# Reshaping a nanobody against a SnoaL-like protein

The target, a SnoaL-like domain-containing protein from unclassified Porticoccaceae: MKSVEQRIQTLEDRQALQELTSSYLIALDDAADLEQLLNHFTDDAVFDMTALDYPTFEGMAALRELFTGAFASMNHSAHYATNFKIDSLEQDRASARTHAMGMGVPVEGESVLFYVQYHLQFQRINGNWKIKSLRGQPLMPIS

The starting nanobody: QVQLQESGGGLVQPGGSLRLSCAASGTTFSPFGLGWYRQAPGKERELVASIFVTDGTRYAESVEGRFTISRDNVKNTLYLQMNSLKPEDTAMYYCRDFLYGSWGQGTQVTVSS

Modelled complex:
């Protein structure tokens, strides 16, 4: 039988994972503070959008390259994540899925819109949850 | 909207070299990142080289040391220098702008003895 403290920790962890995911997407859309955005990830995190024919970015140097490019390419962006579902939760590791609709107005060219499922893995580092991996799967084509 | 046109493919002997070019029109390349992909008959399309806004480059293990990606922002052109070509490099080669996601017609590279 789990203690009251263990049950409270579980609830706090579930809320923290959802908040972390939302905070990352807001930081990405704000495009105001690269270091604050990068702090959502572990030092060895993997960003994998190969299912959308995109390269994989692994580790903090690669993530910095990715998000520098993302900030430079968009005048406006918005990510809406819904259907956040925790698939597993252990003391220091967790996994979740969420559906995301992303839209943006690039600095040049036409607006973009996509629908993806994010698969996230999380790791607790020094008492704080971080994103260990983020993998995208396309949900539907846009026509 | 960006339109992409690859060129510079052809027939070459093993050990030979080719330089592929990719010209963008309609608009310039995005500041995000650019890549070269290839697809051999009956195989999945694979990313072989990429270059990012930071000028950082990455290569598939199968081409590392032999291929070099570069860009010329004045000419709005992406390049792939391919050296020490092998029969396994035979494929249709495509460039891609990672932000816009469009594919061109491709340029054929054939390496045969």
């Amino acid at each position: 039988m789990k203690s009251v403290e263990q049950r409270i920790q579980t609830l706090e962890d579930r809320q923290a994972l959802q908040e972390l995911t939302s905070s990352y997407l807001i930081a990405l859309d704000d495009a105001a503070d690269l270091e604050q955005l990068l702090n959502h990830f572990t030092d060895d995190a993997v960003f994998d959008m190969t299912a959308l024919d995109y390269p994989t970015f692994e580790g903090m140097a690669a993530l910095r390259e990715l998000f520098t490019g993302a900030f430079a390419s968009m005048n406006h962006s918005a990510h809406y994540a819904t259907n956040f579902k925790i698939d597993s939760l252990e003391q220091d590791r967790a996994s979740a899925r969420t559906h995301a609709m992303g839209m943006g107005v690039p600095v040049e060219g036409e607006s973009v819109l996509f629908y993806v499922q994010y698969h996230l893995q999380f790791q607790r580092i020094n008492g704080n949850w971080k994103i260990k991996s983020l993998r995208g799967q396309p949900l539907m084509p846009i026509s | 909207q960006v339109q992409l046109q690859e060129s510079g493919g052809g027939l070459v002997q093993p050990g030979g070299s080719l330089r592929l070019s990719c010209a963008a029109s309609g608009t310039t390349f995005s500041p995000f990142g650019l890549g070269w992909y290839r697809q051999a008959p009956g195989k999945e399309r694979e990313l072989v080289a990429s270059i990012f806004v930071t000028d950082g480059t990455r290569y598939a293990e199968s081409v590392e040391g032999r291929f070099t990606i570069s860009r010329d922002n004045v000419k709005n052109t992406l390049y792939l220098q391919m050296n020490s070509l092998k029969p396994e490099d035979t494929a249709m080669y495509y460039c891609r702008d990672f932000l816009y996601g469009s594919w061109g017609q491709g340029t054929q590279v054939t390496v045969s003895s």

The site spans a target loop from Leu52 to Phe57, a helical stretch from Ala62 to Ser73 with Met74 just beyond, and a segment from Pro106 to Val112. Nanobody residues are numbered sequentially along the chain, not by an antibody scheme. Every structure and binding effect described here is computed, not measured.

## Step 1: Thr27Gly

Is Thr27Gly a neutral change for binding? Yes, it is predicted to be about neutral.

In CDR1, Thr27 only grazes the target's Glu108, and glycine makes no lasting contact. So peripheral a side chain probably has little to lose. The starting design remains the current lead.

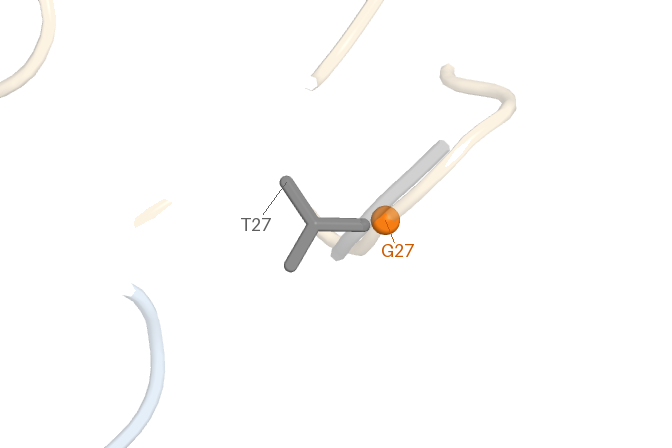
Thr27Gly, with the old binder overlaid on the new pose, the old side chain gray and the new residue orange; target residues, blue in these close-ups, are too distant to appear here. Each close-up shows one of several predicted models, with close polar atoms joined by dashes; some don't hold up in repeat predictions, and the text doesn't count them.

## Step 2: Phe98Tyr

If we introduce Phe98Tyr, should we expect the binder to improve? Yes, an improvement is expected.

Both rings at this CDR3 position rest against the target's Tyr54 and Pro55. With tyrosine, the residue's backbone also hydrogen-bonds to Tyr54, and the binder's Phe32 and Leu99 gain contacts with the target's Ser73. The benefit may reflect a small resettling of the interface, since the new bond does not involve the added hydroxyl. The change enters the current lead.

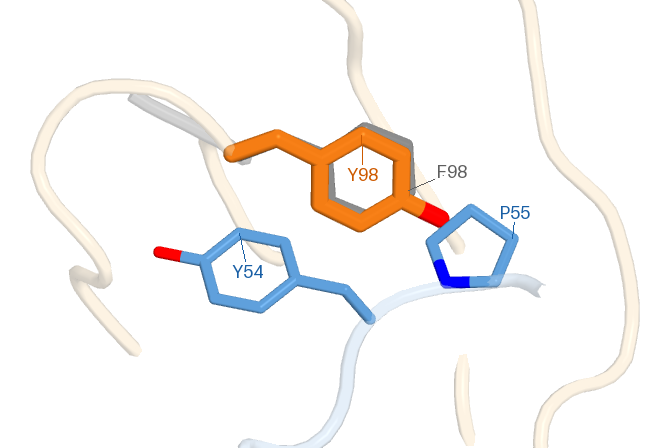
Phe98Tyr beside the target's Tyr54 and Pro55.

## Step 3: Gly56Tyr

Does binding get worse or better with Gly56Tyr? Better, the prediction says.

Gly56 in CDR2 hardly reaches the target's Glu65, whereas tyrosine lies against both Glu65 and Phe57. The ring probably covers surface that glycine leaves bare. The change is kept, although hydrogen bonds to the target's Glu108 and Ser73 disappear elsewhere.

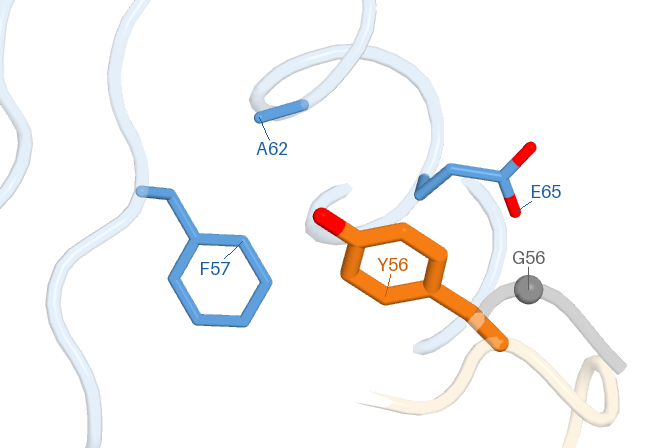
Gly56Tyr with the target's Phe57, Ala62 and Glu65.

## Step 4: Thr28Ser, Pro31Ile and Arg58Gln

Do Thr28Ser, Pro31Ile and Arg58Gln together mature affinity? Yes, predicted affinity rises.

In CDR1, position 28 makes no stable contact before or after. Ile31 keeps proline's contacts with the target's Ser73 and Val107 but loses Pro106. In CDR2, Gln58 preserves arginine's hydrogen bond to the backbone of the target's Thr56, without the charge. These contacts do not explain the gain, and no single change can take the credit. All three are carried forward.

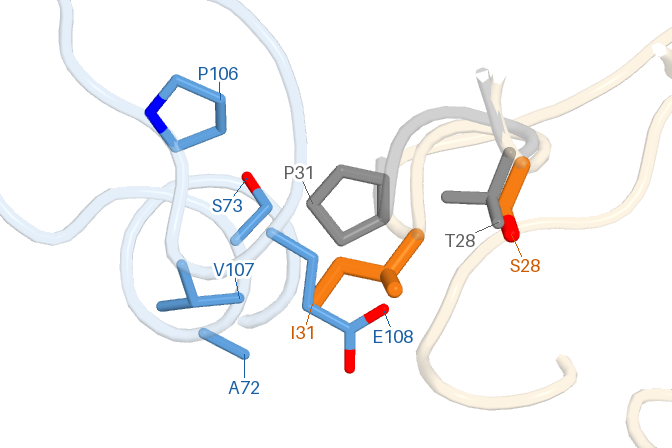
Pro31Ile and Thr28Ser with the target's Ala72, Ser73 and Pro106 to Glu108.

## Step 5: Leu99Pro

Judge the Leu99Pro variant: does binding drop? Yes, it is predicted to drop steeply.

Leu99 in CDR3 nestles against the target's Pro106 and Val112. Proline gives up both and makes a backbone hydrogen bond to the target's Tyr54 instead. Its short ring probably cannot reach the hydrophobic patch, and it may also constrain the loop. Leucine stays.

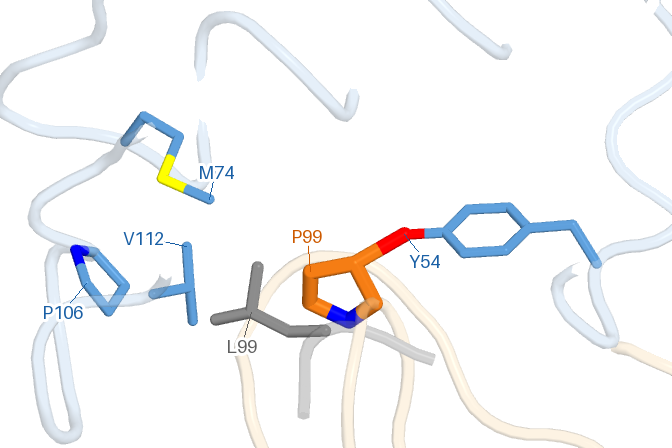
Leu99Pro with the target's Tyr54, Met74, Pro106 and Val112.

## Step 6: Tyr98Met

Is Tyr98Met neutral as far as binding goes? No, it is predicted to be highly detrimental.

Methionine retains the backbone hydrogen bond to the target's Tyr54 and still touches Tyr54 and Pro55, while the binder's Arg96 stops pressing against the target's Asp53. Such similar contacts hardly account for the loss, but a flexible chain may fit this surface less well than a flat ring. The current lead keeps Tyr98.

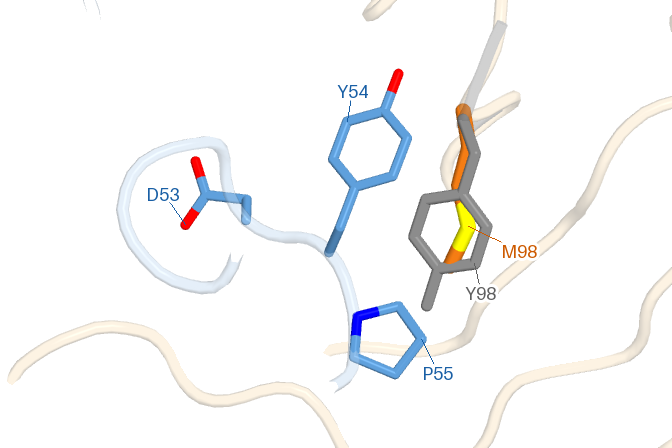
Tyr98Met with the target's Asp53, Tyr54 and Pro55.

## Step 7: Thr54Gly

Should we expect Thr54Gly to improve the binder? No, expect a large decline.

The binder's Thr54, in CDR2, hydrogen-bonds to Glu65 and leans on Thr68 in the target helix. The glycine variant cannot be placed on the target with confidence, so its contacts are unknown. Threonine's hydroxyl and methyl plausibly help hold the loop against the helix, and it is retained.

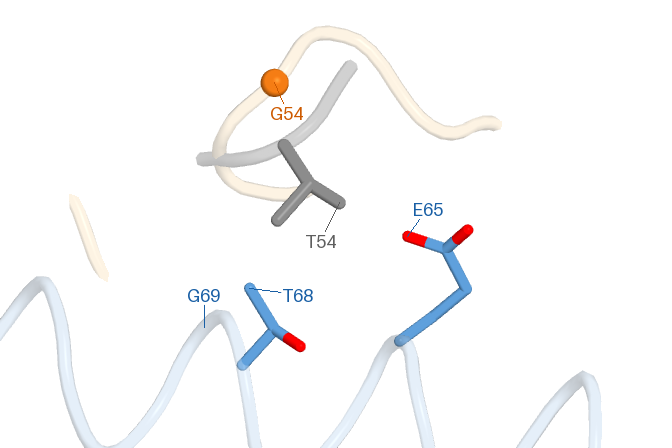
Thr54Gly, overlaid on the earlier design's pose, with the target's Glu65, Thr68 and Gly69.

## Step 8: Leu99Met

Is binding worse or better with Leu99Met? Most likely neither, according to the prediction.

Methionine keeps leucine's contacts with the target's Pro106 and Val112 and extends to Met74. Either hydrophobic chain seems long enough for this patch, and the added contact brings no evident benefit. The current lead is unchanged.

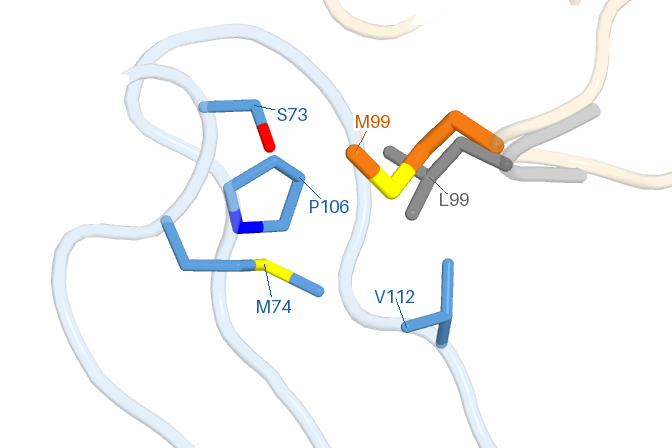
Leu99Met with the target's Ser73, Met74, Pro106 and Val112.

## Step 9: Ile31Arg, Thr54Val and Tyr100Ile

Would Ile31Arg, Thr54Val and Tyr100Ile count as an affinity-maturing set? No, they severely erode predicted affinity.

Arg31 loses isoleucine's hold on the target's Ser73 and Val107. The binder's Val54, shaped like threonine but lacking its hydroxyl, loses the Glu65 hydrogen bond and the Thr68 contact. In CDR3, Tyr100 hydrogen-bonds to the backbone of the target's Glu110 and lies against Glu110 and Val112, whereas Ile100 has no lasting partner. All three CDRs lose contacts, so the blame cannot be apportioned. None of these changes is kept.

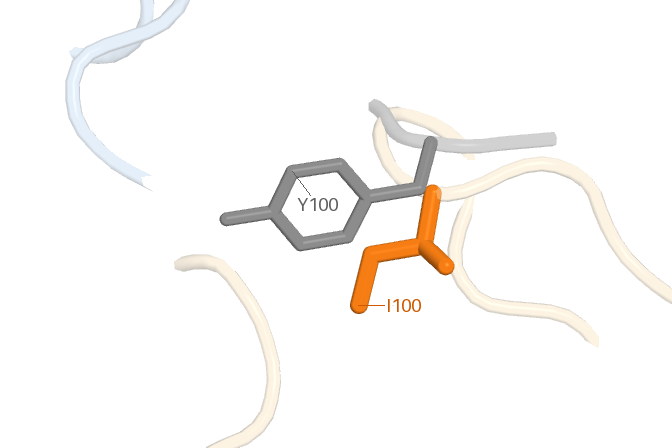
Tyr100Ile, with the old binder overlaid on the new pose and no target residue near enough to draw.

## Step 10: Tyr56Leu

Consider Tyr56Leu: does binding fall? Yes, it falls in the prediction.

Leucine still meets the target's Glu65 but not Phe57, and the binder's nearby Gln58 loses its hydrogen bond to the target's Thr56. Hydrophobic bulk alone appears insufficient, perhaps because spanning loop and helix takes the longer aromatic side chain. Tyrosine stays.

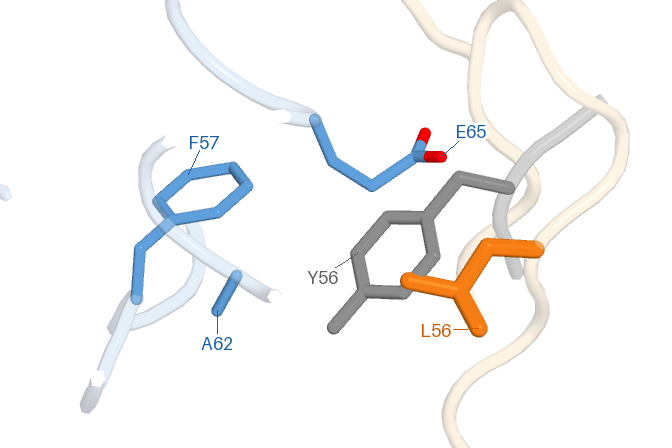
Tyr56Leu with the target's Phe57, Ala62 and Glu65.

## Step 11: Phe52Pro

Is Phe52Pro a neutral change? No, the modelled effect is detrimental.

Phe52 in CDR2 sits against the target's Pro55 and Phe57. Proline keeps both partners and adds the target's Tyr54, including a backbone hydrogen bond. However, the binder's Thr54 loses Glu65 and Thr68, suggesting that proline shifts CDR2 at the expense of a more valuable grip. The current lead keeps phenylalanine.

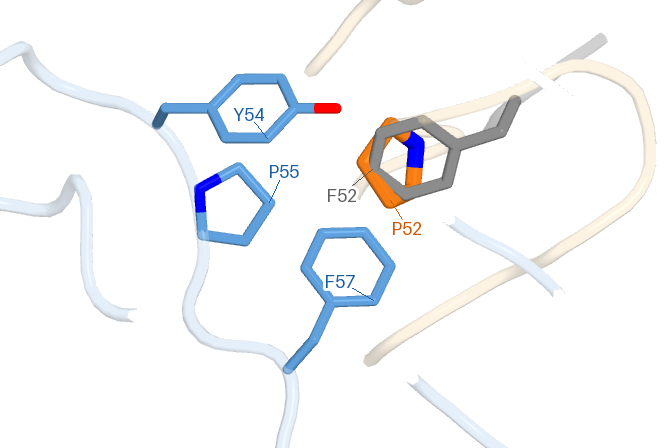
Phe52Pro with the target's Tyr54, Pro55 and Phe57.

## Step 12: Ile31Arg

If we introduce Ile31Arg alone, should the binder improve? No, a decline is expected.

This time arginine maintains the contacts with the target's Ser73 and Val107 and adds a salt bridge to Glu108, so the contacts do not explain the result. An exposed salt bridge may simply fail to repay the cost of immobilizing and partly desolvating a long, charged chain. Ile31 remains.

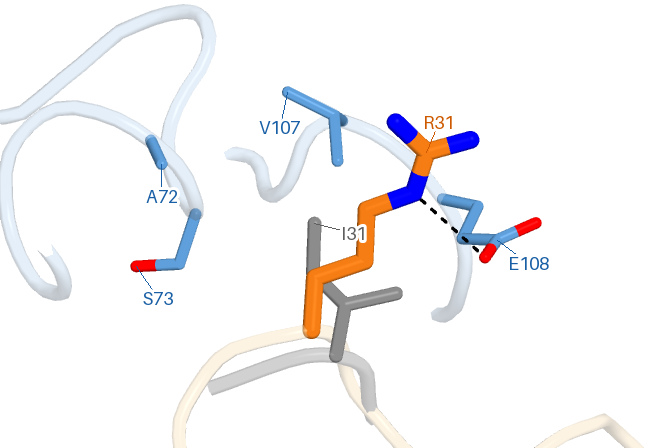
Ile31Arg with the target's Ala72, Ser73, Val107 and Glu108.

## Step 13: Tyr98Ile

Does Tyr98Ile make binding worse or better? Much worse, by prediction.

Isoleucine touches the target's Tyr54 but loses both Pro55 and the backbone hydrogen bond. The binder's Arg96 also loses its hydrogen bonds to the backbone of the target's Leu52 and Asp53. Together with the methionine result, this suggests that a ring at position 98 helps seat its neighbour too. The change is discarded.

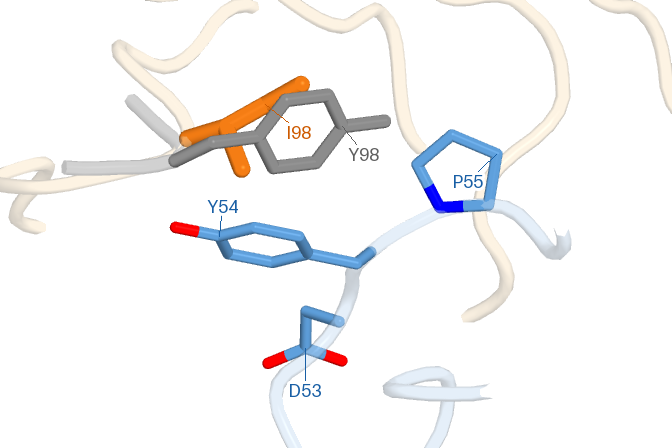
Tyr98Ile with the target's Asp53, Tyr54 and Pro55.

## Step 14: Phe32Met

Is Phe32Met an affinity-maturing change? No, computed affinity erodes sharply.

Phe32 in CDR1 covers Gly69, Ala70 and Ser73 on the target helix. Methionine gains a backbone hydrogen bond to Ser73 but leaves Gly69, and the binder's Tyr56 loses the target's Phe57. Small helix residues offer a shallow surface that probably suits a broad ring better than a thin chain. Phe32 is retained.

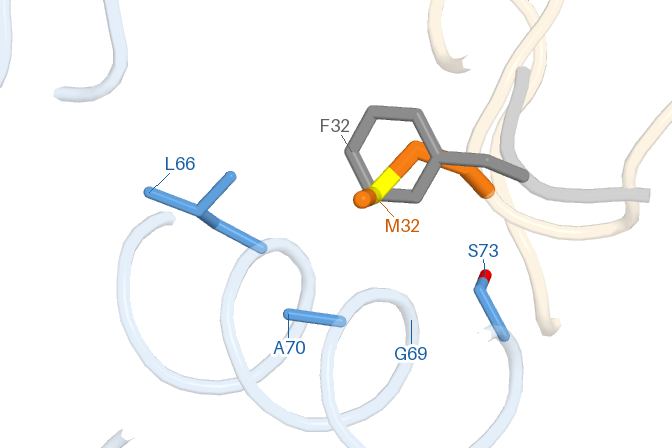
Phe32Met with the target's Leu66, Gly69, Ala70 and Ser73.

## Step 15: Thr54Gly, Tyr56Gly and Gln58Arg

Judge the variant with Thr54Gly, Tyr56Gly and Gln58Arg: does binding drop? Yes, the predicted drop is large.

The binder's Gly54 loses the target's Glu65 and Thr68, while Gly56 loses Phe57 and merely brushes Glu65. Arg58 keeps the hydrogen bond to the target's Thr56, reaches Phe57 and forms a salt bridge with Glu65. These gains apparently cannot replace the missing side chains, and Thr54Gly is already very costly alone. The current lead stands.

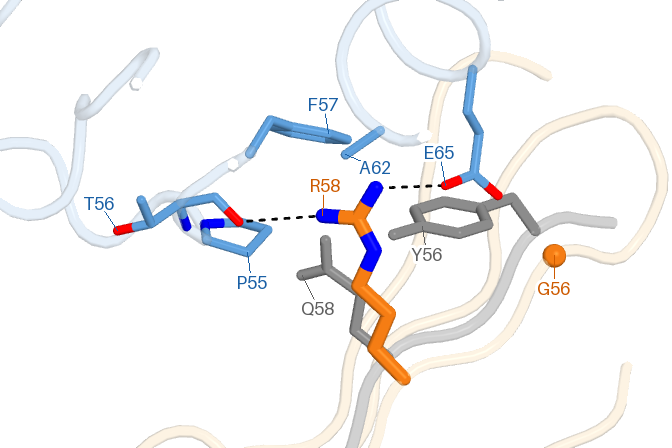
Gln58Arg and Tyr56Gly with the target's Pro55, Thr56, Phe57, Ala62 and Glu65.

## Step 16: Phe29Ile

Is Phe29Ile neutral for binding? No, it is predicted to be beneficial.

Neither side chain at this CDR1 position keeps in contact with the target, so the interface offers no direct explanation. Isoleucine might alter how the loop settles against the nanobody's own body. The change joins the current lead.

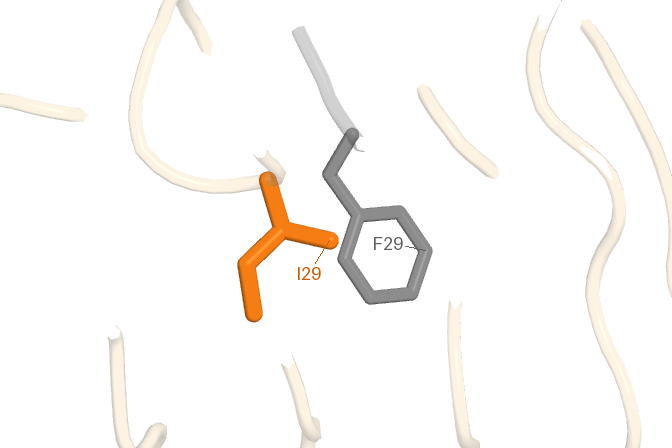
Phe29Ile, with no target residue close enough to be shown.

## Step 17: Tyr98Phe

If we introduce Tyr98Phe, should we expect improvement? No, expect no meaningful change.

Phenylalanine now makes the same backbone hydrogen bond to the target's Tyr54 and the same contacts with Tyr54 and Pro55. The ring therefore seems to matter more than the hydroxyl, and tyrosine's earlier advantage may depend on the surrounding sequence. The current lead keeps Tyr98.

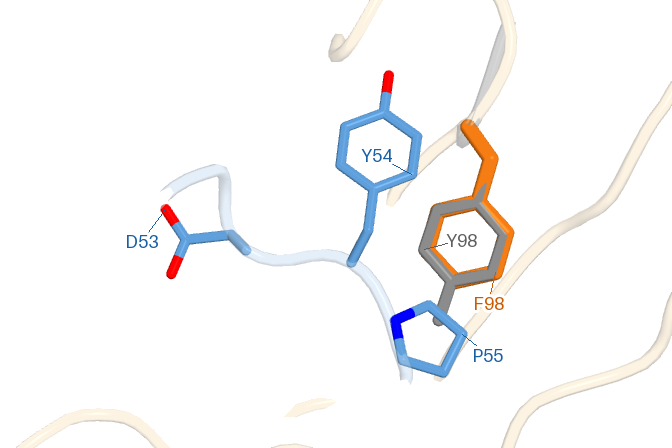
Tyr98Phe with the target's Asp53, Tyr54 and Pro55.

## The resulting design

The best design overall comes from step 16: QVQLQESGGGLVQPGGSLRLSCAASGTSISIFGLGWYRQAPGKERELVASIFVTDYTQYAESVEGRFTISRDNVKNTLYLQMNSLKPEDTAMYYCRDYLYGSWGQGTQVTVSS

It carries Thr28Ser, Phe29Ile, Pro31Ile, Gly56Tyr, Arg58Gln and Phe98Tyr. It is predicted to bind far better than the starting nanobody, with a confidently modelled interface.

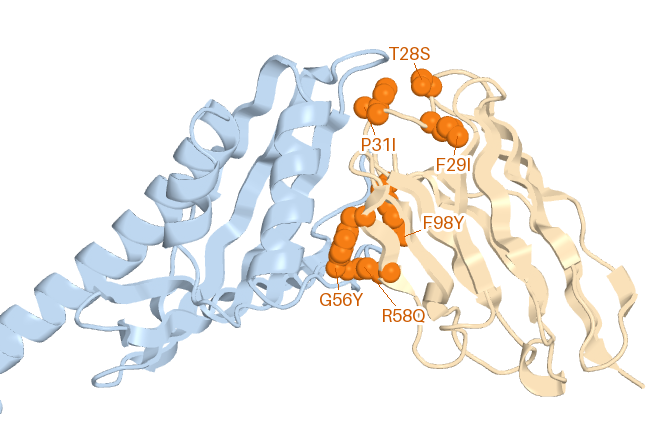
The final complex, with the target pale blue, the binder pale orange and side chains that differ from the start as orange spheres.

## What this target wants from a binder

Against the target's Tyr54 and Pro55, the predictions favor an aromatic ring at binder position 98, either tyrosine or phenylalanine. Around it, the binder's Arg96, Tyr37, Leu47 and Trp103 hold the same target loop, though these positions are untested.

Along the helix, they favor Phe32 over the target's Gly69 and Ser73, and the binder's Thr54 as a hydrogen-bonding partner for Glu65. Tyr56 bridges that helix and the target's Phe57, which the binder's Phe52 also contacts.

At the target's Pro106 and Val112, leucine or methionine suits binder position 99. Isoleucine is preferred to arginine at 31 and to phenylalanine at 29. Tyr100 engages the target's Glu110 and Val112, but its own contribution is not isolated.

The predictions argue against aliphatic replacements for the rings at binder positions 32, 56 and 98, proline at 52 or 99, and glycine at 54. Added salt bridges do not bring a better design in these variants, and preserving the fit of rings and the hydrogen bond to Glu65 appears to count for more.